Case study: a 63-residue minibinder on a bacterial JAB domain

The target was a JAB domain-containing protein from Anaerobutyricum, and the sequence shown may be only one domain of it. The binder was a small designed protein of 63 residues. Every structure and ranking described here was computed, not measured, so real binding could turn out differently.

Target sequence: MEIKVSEVMQREDNSLYLKEIEVINYEKMKILNTPDNVVKLMTDVFEINKKISEEIFVIALTTDSKPLHFFRLNRGTVNTSLFDTRGLMISLLLANASAFVVIHNHPSGGILPSKPDIVMTQKLNKAAELLGLTFADHIIVGKREDHYSFREFYDDLAKVQ

The site combined several chemistries. A loop from His106 to Ser114 was rich in glycine and proline, with Ile111 and Leu112 offering nonpolar surface. Beside it lay Glu54, His104 and the start of a helix at Pro116 and Asp117. Asp146, His147 and Tyr148 formed a strand edge, and a second helix presented Glu152, Phe153 and Tyr154. Asp36 added an outlying negative charge.

Starting binder sequence: MSPSKDDELSPDYLEELKEFLESRMEKYGIPPDSPLRRQVARALESGDREELDRVVRELRRAR

Predicted starting complex, target first:
Amino acid sequence: MEIKVSEVMQREDNSLYLKEIEVINYEKMKILNTPDNVVKLMTDVFEINKKISEEIFVIALTTDSKPLHFFRLNRGTVNTSLFDTRGLMISLLLANASAFVVIHNHPSGGILPSKPDIVMTQKLNKAAELLGLTFADHIIVGKREDHYSFREFYDDLAKVQ
Amino acid sequence: MSPSKDDELSPDYLEELKEFLESRMEKYGIPPDSPLRRQVARALESGDREELDRVVRELRRAR
Repeated sequence: MEIKVSEVMQREDNSLYLKEIEVINYEKMKILNTPDNVVKLMTDVFEINKKISEEIFVIALTTDSKPLHFFRLNRGTVNTSLFDTRGLMISLLLANASAFVVIHNHPSGGILPSKPDIVMTQKLNKAAELLGLTFADHIIVGKREDHYSFREFYDDLAKVQ
Repeated sequence: MSPSKDDELSPDYLEELKEFLESRMEKYGIPPDSPLRRQVARALESGDREELDRVVRELRRAR
């Protein structure tokens, strides 16, 4: 598959477009329909499990769980008050996404969600419902391929507490 | 967003975590006398975030 790492960019007239910053070929899978597949791709291609700082990716998907775009979100501080929900939703809508996955790492190796992770997941699920997008999962990566999947834990992201 | 050292797990979350762990041990066929089951029981009794995180990681590796 082609892994398109993309950014939302602005023209001088303030119109928006998607710029493909990087395209990476990855042939070990074709769809991202399980947390194991997402984690394998993200560790193989981006080494998300080895980063010393928290990194957040959002993966825009088709209805068939095929990746459209990979967005790297910047986090300016260590707290959730700076999580950019607006920017995430702009990216997904420009991508014409049907679904999305959020994935981030804990450099400590822990995989259980923090309180801020829970709050962010609740907020994103409400936004996704209003916009008609499927929030397919939120995945936390520790060391190697250790991970936590909110979808596996709760079955329904509306139940996240 | 990494947990701080002051992030304690709520009683409600601990109950959900217990149900999750018990369901997965059954699904993965973990024997009733396995050391992992005893480790899970101890971690749930303590409520310690690091112990619970470790047993969740070990259970997922045992799939």

The binder's first residues lay near the target's Glu54 and histidines, its helix 1 crossed Phe153, and its helix 3 ran from the glycine-rich loop towards Asp146 and Glu152. Mutations were tried in succession, each mutant being compared with the parent sequence, meaning the best design so far.

Mutant 1. The mutations were tyrosine 13 to glutamate in helix 1 and aspartate 53 to asparagine in helix 3. This mutant ranked far worse, and the parent sequence was kept. In the parent, Tyr13 packed against the target's Pro113 and Phe153 and hydrogen-bonded to Tyr148, while the Asp53 side chain bonded to the backbone of Ile111 and Leu112. The mutant's placement was too uncertain to read its contacts. A charged glutamate probably suited the nonpolar part of Tyr13's surroundings poorly, but the two effects cannot be separated.

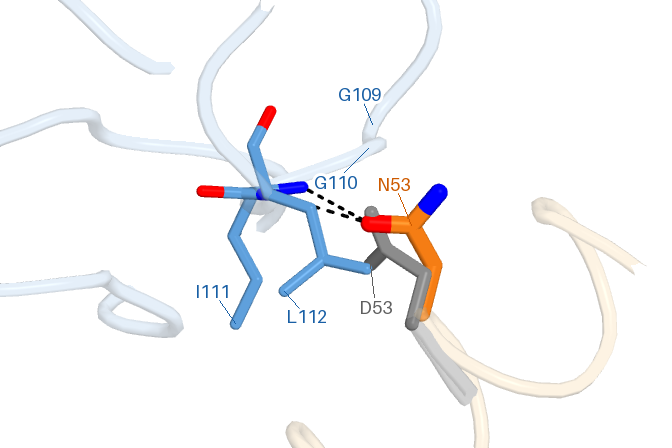
Aspartate 53 to asparagine near the target's Gly109, Gly110, Ile111 and Leu112, with the old side chain in gray, the new one in orange and target residues in blue. Throughout, dashed lines are the polar contacts of just the one model drawn; a bond that most other predictions lack is treated as absent in the text.

Mutant 2. Proline 3 to glutamine was combined with arginine 63 to histidine, one mutation near each end of the binder. The pair was predicted to impair binding severely, so the parent sequence stayed. Pro3 had packed on the target's His106 and Ser114, and Arg63 had formed a salt bridge with Asp36; neither replacement held a lasting contact. Met1 and Ser2 also lost hydrogen bonds, to Ser114 and Glu54 respectively. Histidine is shorter than arginine and usually carries less positive charge, which may explain the lost pairing with Asp36.

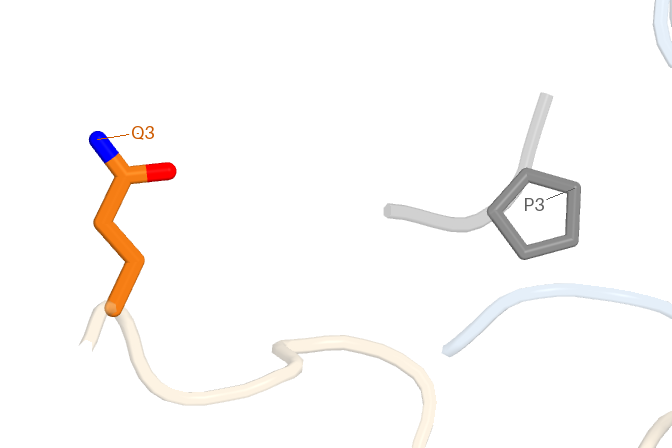
Proline 3 to glutamine, with the old binder laid onto the new pose and no target residue close enough to be drawn.

Mutant 3. Proline 3 to phenylalanine and glutamate 8 to methionine, both in the loop before helix 1, were expected to reduce affinity. The parent sequence was retained. Phe3 lost proline's packing on the target's His106 and Ser114, and the backbone of Met1 lost its hydrogen bonds to Glu54, His104 and His106. New polar contacts from Glu16 to Tyr154 and from Arg57 to Asp146 did not rescue the ranking. Residue 8 touched nothing before or after, so the contacts do not reveal its share.

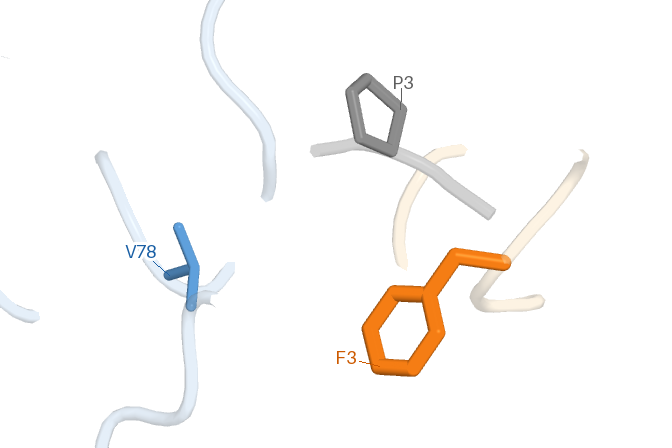
Proline 3 to phenylalanine near the target's Val78, with the old binder laid onto the new pose.

Mutant 4. Proline 3 to tyrosine was joined by phenylalanine 20 to histidine in helix 1. By the score this mutant was greatly inferior, and the parent sequence was not replaced. Tyr3 kept proline's contacts with the target's His106 and Ser114, yet the backbone of Met1 lost hydrogen bonds to His104, Ser114 and Asp117. Phe20 had packed on Glu152 and Phe153, whereas His20 packed on Tyr154 instead. Histidine is more polar than phenylalanine, a plausible reason for the weaker match to Phe153.

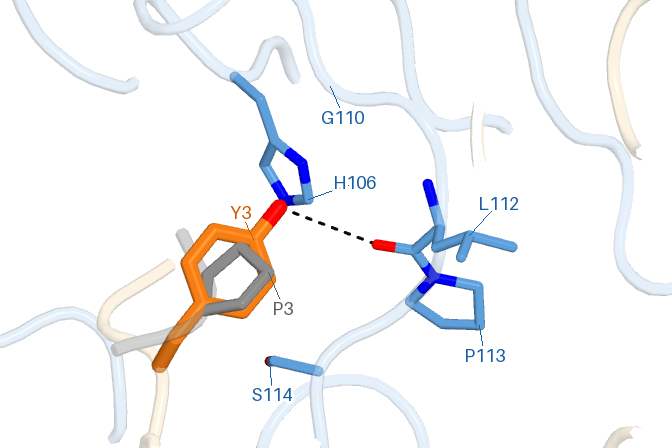
Proline 3 to tyrosine near the target's His106, Gly110, Leu112, Pro113 and Ser114.

Mutant 5. Two helix 1 mutations, tyrosine 13 to tryptophan and phenylalanine 20 to lysine, were expected to hurt. The parent sequence remained in place. Trp13 packed on the target's Leu112 and Pro113 but gave up tyrosine's contact with Phe153 and its hydrogen bond to Tyr148. Lys20 still reached Phe153, though no longer Glu152. Lysine's charged end makes it less suited than phenylalanine to a nonpolar contact, which may have contributed; the part played by Trp13 is unresolved.

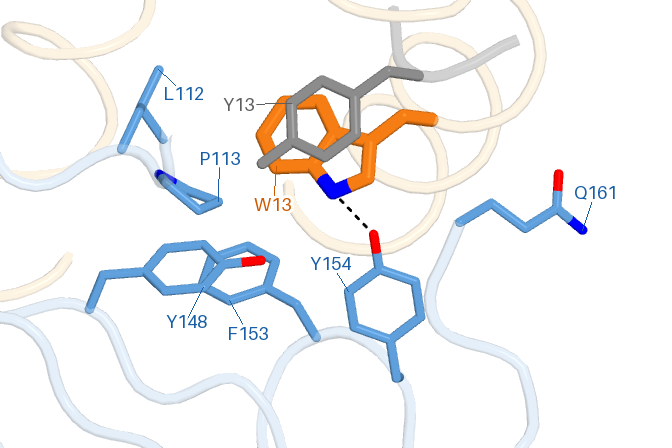
Tyrosine 13 to tryptophan near the target's Leu112, Pro113, Tyr148, Phe153, Tyr154 and Gln161.

Mutant 6. Methionine 1 to tyrosine, at the very start of the binder, was predicted to leave binding about unchanged, and the parent sequence was kept. The backbone of residue 1 held all its hydrogen bonds to the target's Glu54, His104, His106, Ser114 and Asp117. The side chain merely exchanged contact with Phe83 for contact with Val78. The likely lesson is that the backbone mattered more here than the identity of the side chain.

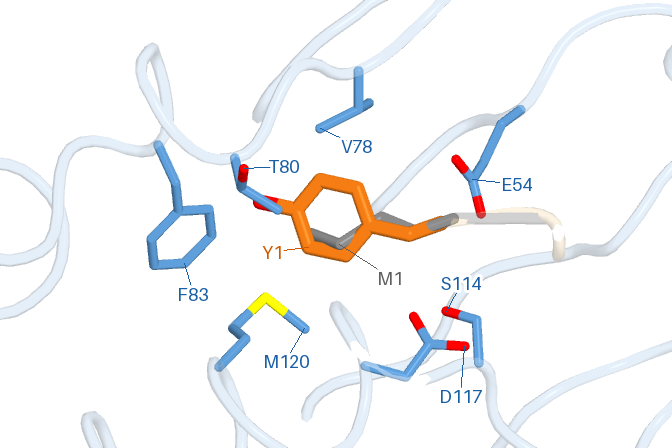
Methionine 1 to tyrosine near the target's Glu54, Val78, Thr80, Phe83, Ser114, Asp117 and Met120.

Mutant 7. Arginine 49 to tyrosine, in helix 3, ranked far worse than the parent sequence, which stayed unchanged. Arg49's side chain had hydrogen-bonded to the backbone of the target's Pro113. Tyr49 bonded to the backbone of Leu112 instead and packed on that residue, while Tyr13 lost its bond to Tyr148. Tyrosine lacks arginine's positive charge and its several hydrogen-bonding groups, so it was probably a poor substitute beside this polar backbone.

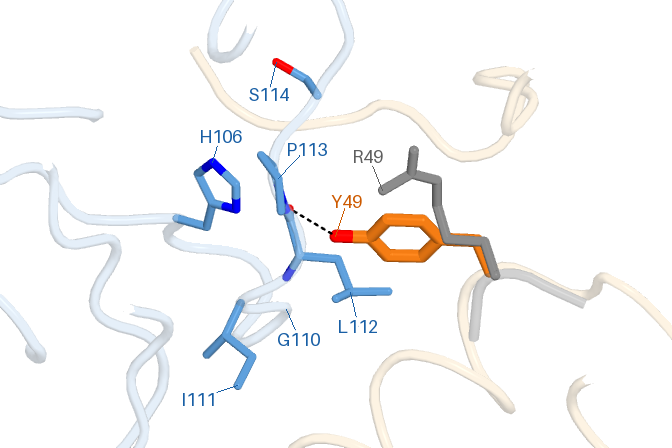
Arginine 49 to tyrosine in the starting binder, near the target's His106, Gly110, Ile111, Leu112, Pro113 and Ser114.

Mutant 8. Aspartate 7 to threonine, in the first loop, accompanied tyrosine 13 to arginine in helix 1. Binding was predicted to be badly impaired, and the parent sequence went forward. Asp7 had only grazed the target's Ser114 and Lys115, and Thr7 did not touch the target steadily. Arg13 abandoned Pro113, Phe153 and Tyr148 to pack on Ile118. A charged arginine was probably ill suited to this largely nonpolar surface, although the mutant does not isolate its effect.

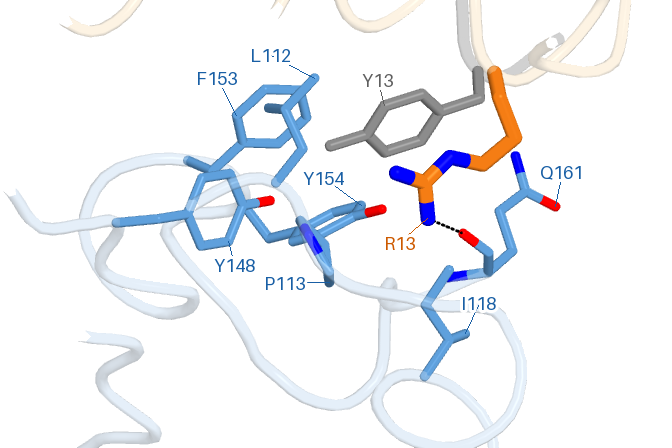
Tyrosine 13 to arginine near the target's Leu112, Pro113, Ile118, Tyr148, Phe153, Tyr154 and Gln161.

Mutant 9. Glutamate 16 to asparagine, on the face of helix 1 towards Phe153, ranked about level with the parent sequence, which was therefore kept. Glu16 had packed on the target's Phe153 and hydrogen-bonded to Gln161. The shorter Asn16 kept the packing but lost the bond, and Tyr13 lost its bond to Tyr148 as well. The unchanged ranking suggests that the Gln161 bond contributed little to predicted binding.

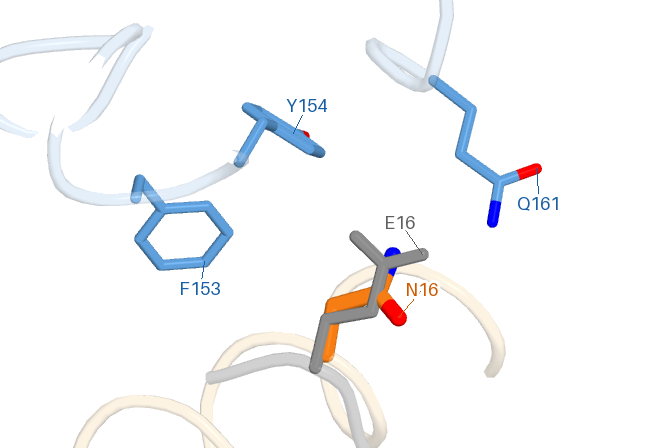
Glutamate 16 to asparagine near the target's Phe153, Tyr154 and Gln161.

Mutant 10. Methionine 1 to serine was paired with phenylalanine 20 to tryptophan. This mutant was expected to enhance affinity and became the new parent sequence. Ser1 kept every backbone hydrogen bond of Met1 while giving up most of its side-chain packing, retaining only the target's Pro116. Trp20 packed on Phe153 but not Glu152, and Ser2 gained packing on His106. Tryptophan's broad aromatic surface plausibly suited Phe153, but the gain belongs to the pair.

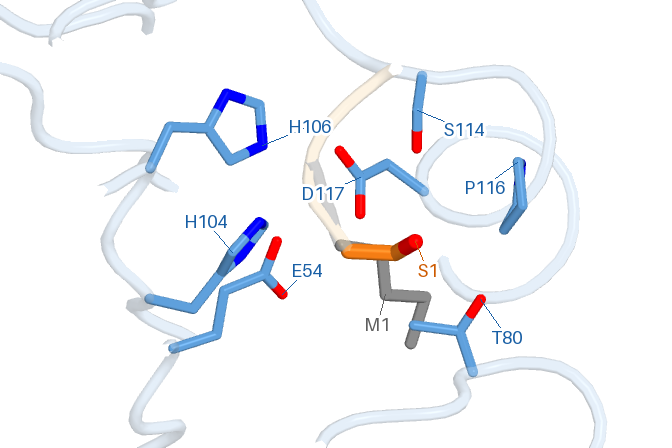
Methionine 1 to serine near the target's Glu54, Thr80, His104, His106, Ser114, Pro116 and Asp117.

Mutant 11. Arginine 49 to tyrosine was tested in the new parent sequence, now carrying Ser1 and Trp20. It was again predicted to weaken binding greatly, and the parent sequence held. Tyr49 once more replaced the bond to the target's Pro113 backbone with one to Leu112, and packed on Leu112. Glu16 stopped packing on Phe153 and bonded to Tyr154. The loss of arginine's charge remains a reasonable explanation, independent of the changes at residues 1 and 20.

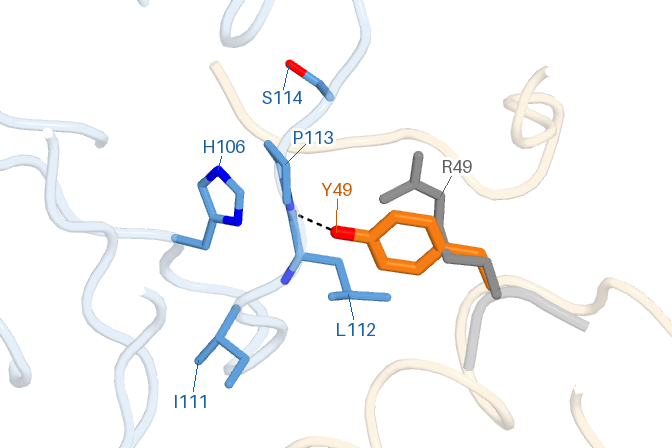
Arginine 49 to tyrosine in the binder with Ser1 and Trp20, near the target's His106, Ile111, Leu112, Pro113 and Ser114.

Mutant 12. Proline 3 to valine and arginine 57 to valine, the latter in helix 3, made a mutant that was far inferior by the score. The parent sequence was unchanged. Val3 lost the packing on the target's His106 and Ser114, only grazing Ser108. Val57 still packed on Ile111 and Asp146, but brought no positive charge to the acidic Asp146, a possible cost. Ser1 and Ser2 also lost hydrogen bonds to Ser114 and Glu54, and the mutant cannot apportion the damage.

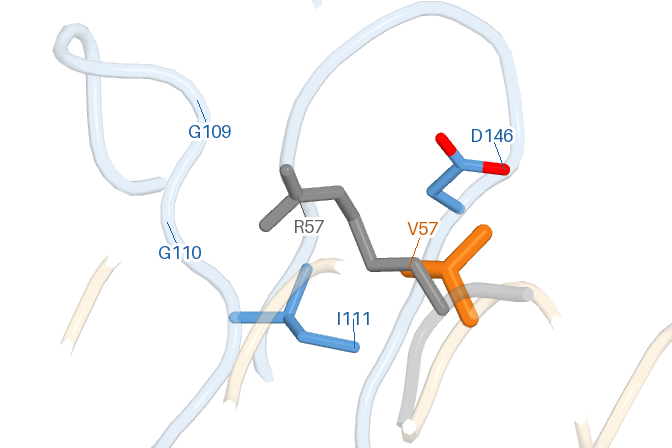
Arginine 57 to valine near the target's Gly109, Gly110, Ile111 and Asp146.

Mutant 13. Serine 2 to isoleucine was combined with arginine 57 to phenylalanine. The mutant ranked far worse, leaving the parent sequence in place. Ser2 had hydrogen-bonded to the target's Glu54 through both backbone and side chain and packed on His106, while Arg57 had packed on Ile111 and Asp146. No dependable placement was predicted for the mutant, so its new contacts are unknown. Isoleucine's side chain cannot hydrogen-bond, which may have been one handicap in this polar corner.

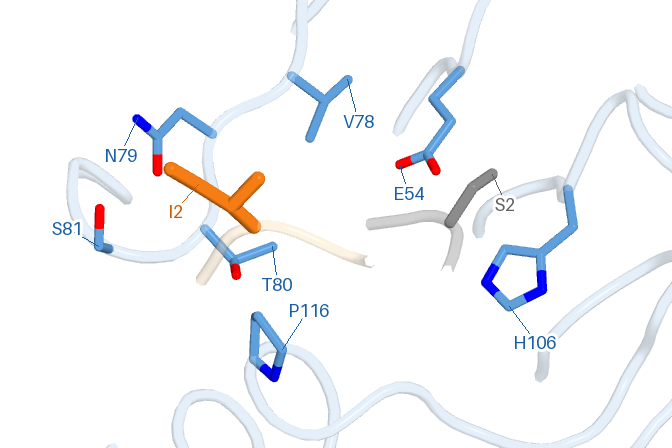
Serine 2 to isoleucine, with the variant laid onto the earlier design's pose, near the target's Glu54, Val78, Asn79, Thr80, Ser81, His106 and Pro116.

Mutant 14. Glutamate 16 to valine, a single mutation in helix 1, was predicted to improve binding and was carried forward as the parent sequence. Glu16 had packed on the target's Phe153 and Gln161 and hydrogen-bonded to Gln161. Val16 dropped Gln161 and packed on Phe153 and Tyr154. Its nonpolar side chain probably suited these two aromatic residues better than a charged one. The ranking rose even though Arg24 lost its hydrogen bond to the backbone of Glu152.

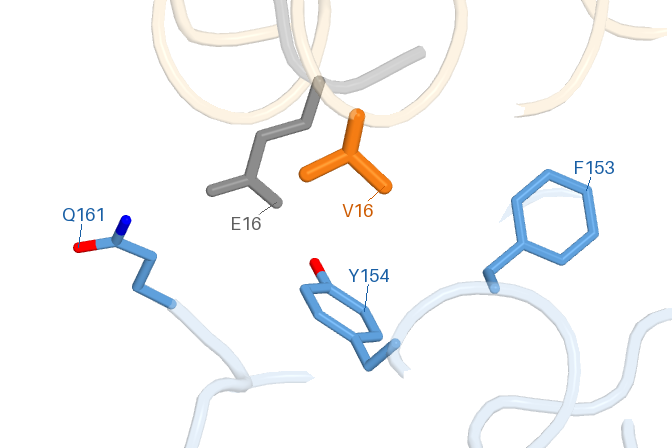
Glutamate 16 to valine near the target's Phe153, Tyr154 and Gln161.

Mutant 15. Arginine 61 to methionine and arginine 63 to serine, at the far end of the binder, were expected to reduce affinity strongly. The parent sequence was retained. Arg61 had formed a salt bridge with the target's Asp146, and Arg63 one with Asp36; neither replacement made a steady contact. Removing two positive charges that faced acidic residues is the likely cause. Arg61 had also sat near the like-charged Arg144, but relieving that clash did not compensate.

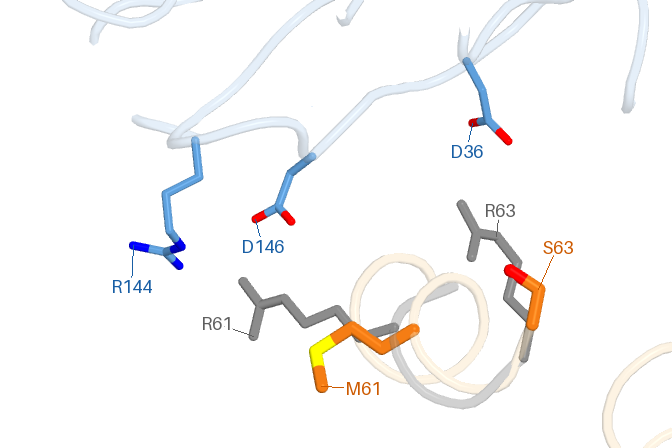
Arginine 61 to methionine and arginine 63 to serine near the target's Asp36, Arg144 and Asp146.

Mutant 16. Serine 2 to aspartate was introduced with tyrosine 13 to leucine. The mutant ranked better and became the parent sequence. Asp2 kept its backbone bond to the target's Glu54 and gained side-chain hydrogen bonds to Ser108, which may have outweighed its like charge beside Glu54. Leu13 kept only the packing on Pro113, losing Tyr148 and Tyr154, while Asp12 gained a bond to Tyr154. The improvement cannot be assigned to either mutation alone.

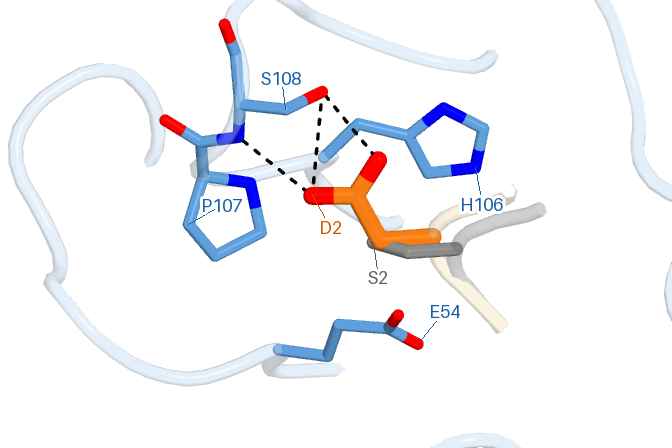
Serine 2 to aspartate near the target's Glu54, His106, Pro107 and Ser108.

Mutant 17. Arginine 49 to histidine was predicted to impair binding, and the parent sequence was kept. By this stage Arg49's side chain hydrogen-bonded to the backbone of both Leu112 and Pro113 on the target. His49 packed on Leu112 but made neither bond. Histidine is smaller and usually less positively charged than arginine, a likely disadvantage here. Ser1 also lost its packing on Pro116, and Asp2 its packing on Glu54.

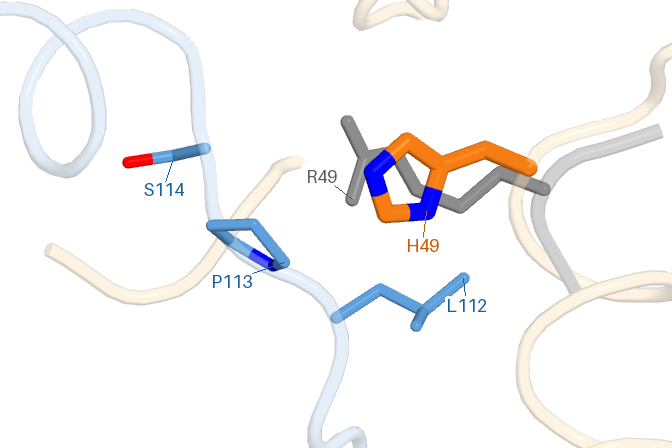
Arginine 49 to histidine near the target's Leu112, Pro113 and Ser114.

Mutant 18. Arginine 49 to tryptophan was likewise inferior by the score, so the parent sequence persisted. Trp49 packed on the target's Leu112 and Pro113 but lost both of arginine's hydrogen bonds to their backbone. The same contacts of Ser1 and Asp2 disappeared as with histidine. A large aromatic surface evidently did not make up for the missing polar contacts in the prediction.

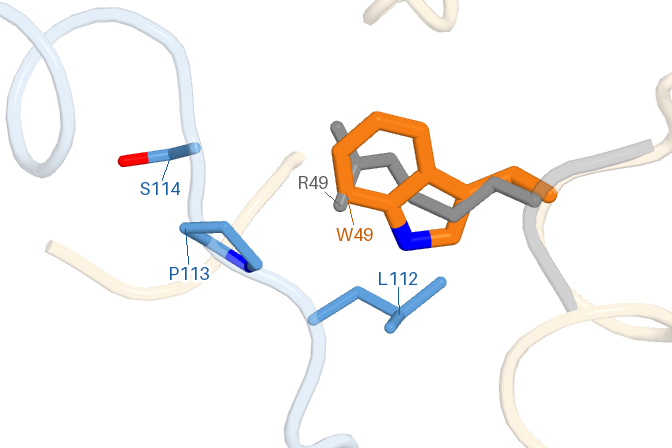
Arginine 49 to tryptophan near the target's Leu112, Pro113 and Ser114.

Mutant 19. Leucine 17 to aspartate, in the middle of helix 1, was expected to hurt badly, and the parent sequence was left as it was. Leu17 had packed on the target's Leu112 and Phe153. With Asp17 the predicted placement was no longer reliable, so no new contacts can be described. A negative charge was probably a poor fit between two nonpolar residues, and here no second mutation clouds the result.

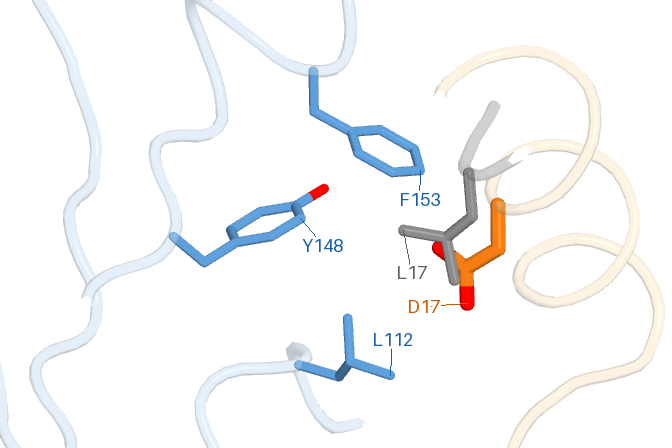
Leucine 17 to aspartate near the target's Leu112, Tyr148 and Phe153.

The best design overall was mutant 16, which carried Ser1, Asp2, Leu13, Val16 and Trp20. It ranked far better than the starting binder, and its interface was predicted with confidence.

Final binder sequence: SDPSKDDELSPDLLEVLKEWLESRMEKYGIPPDSPLRRQVARALESGDREELDRVVRELRRAR

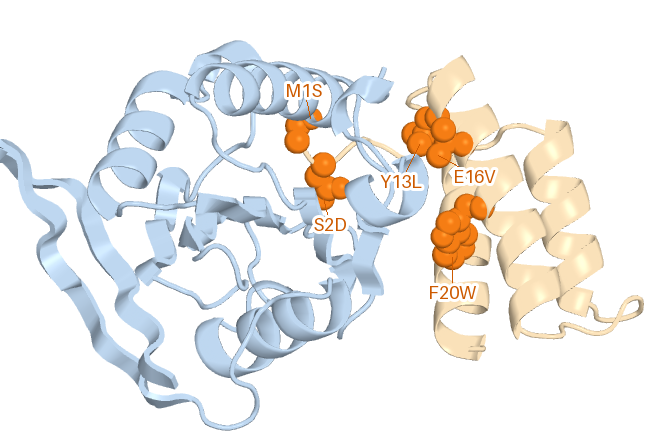
The whole final complex, with the target in pale blue, the binder in pale orange and the side chains that differ from the start as orange spheres.

Taken together, the predictions favor a binder that matches a nonpolar centre with nonpolar side chains and surrounds it with well-placed polar and charged ones. At the target's Leu112, Phe153 and Tyr154, they favor leucine at binder position 17 and valine at 16; both positions were tested alone. Tryptophan at 20 and leucine at 13 belong to improved pairs, so their support is less direct. Charged residues at 13 or 20 appeared only in mutants that ranked worse, always alongside another mutation.

Arginine at 49 has the firmest support: tyrosine, histidine and tryptophan each ranked worse as single mutations. A long, positively charged side chain that bonds to the backbone of Leu112 and Pro113 is favored there. Arginines at 61 and 63 face Asp146 and Asp36, and losing both together was costly. Arginine at 57 is also best kept, though its replacements were never tested alone.

At the first residue, the predictions favor preserving the backbone hydrogen bonds around Glu54 and His106 over adding side-chain bulk. Position 2 seems to want a small polar residue that can reach Ser108, with aspartate supported only as part of a pair. Proline at 3 is the cautious choice, since all four replacements came in mutants that ranked worse, each with a companion mutation. Above all, the predictions advise against placing charge on the Leu112 and Phe153 surface, or removing it opposite the target's acidic residues.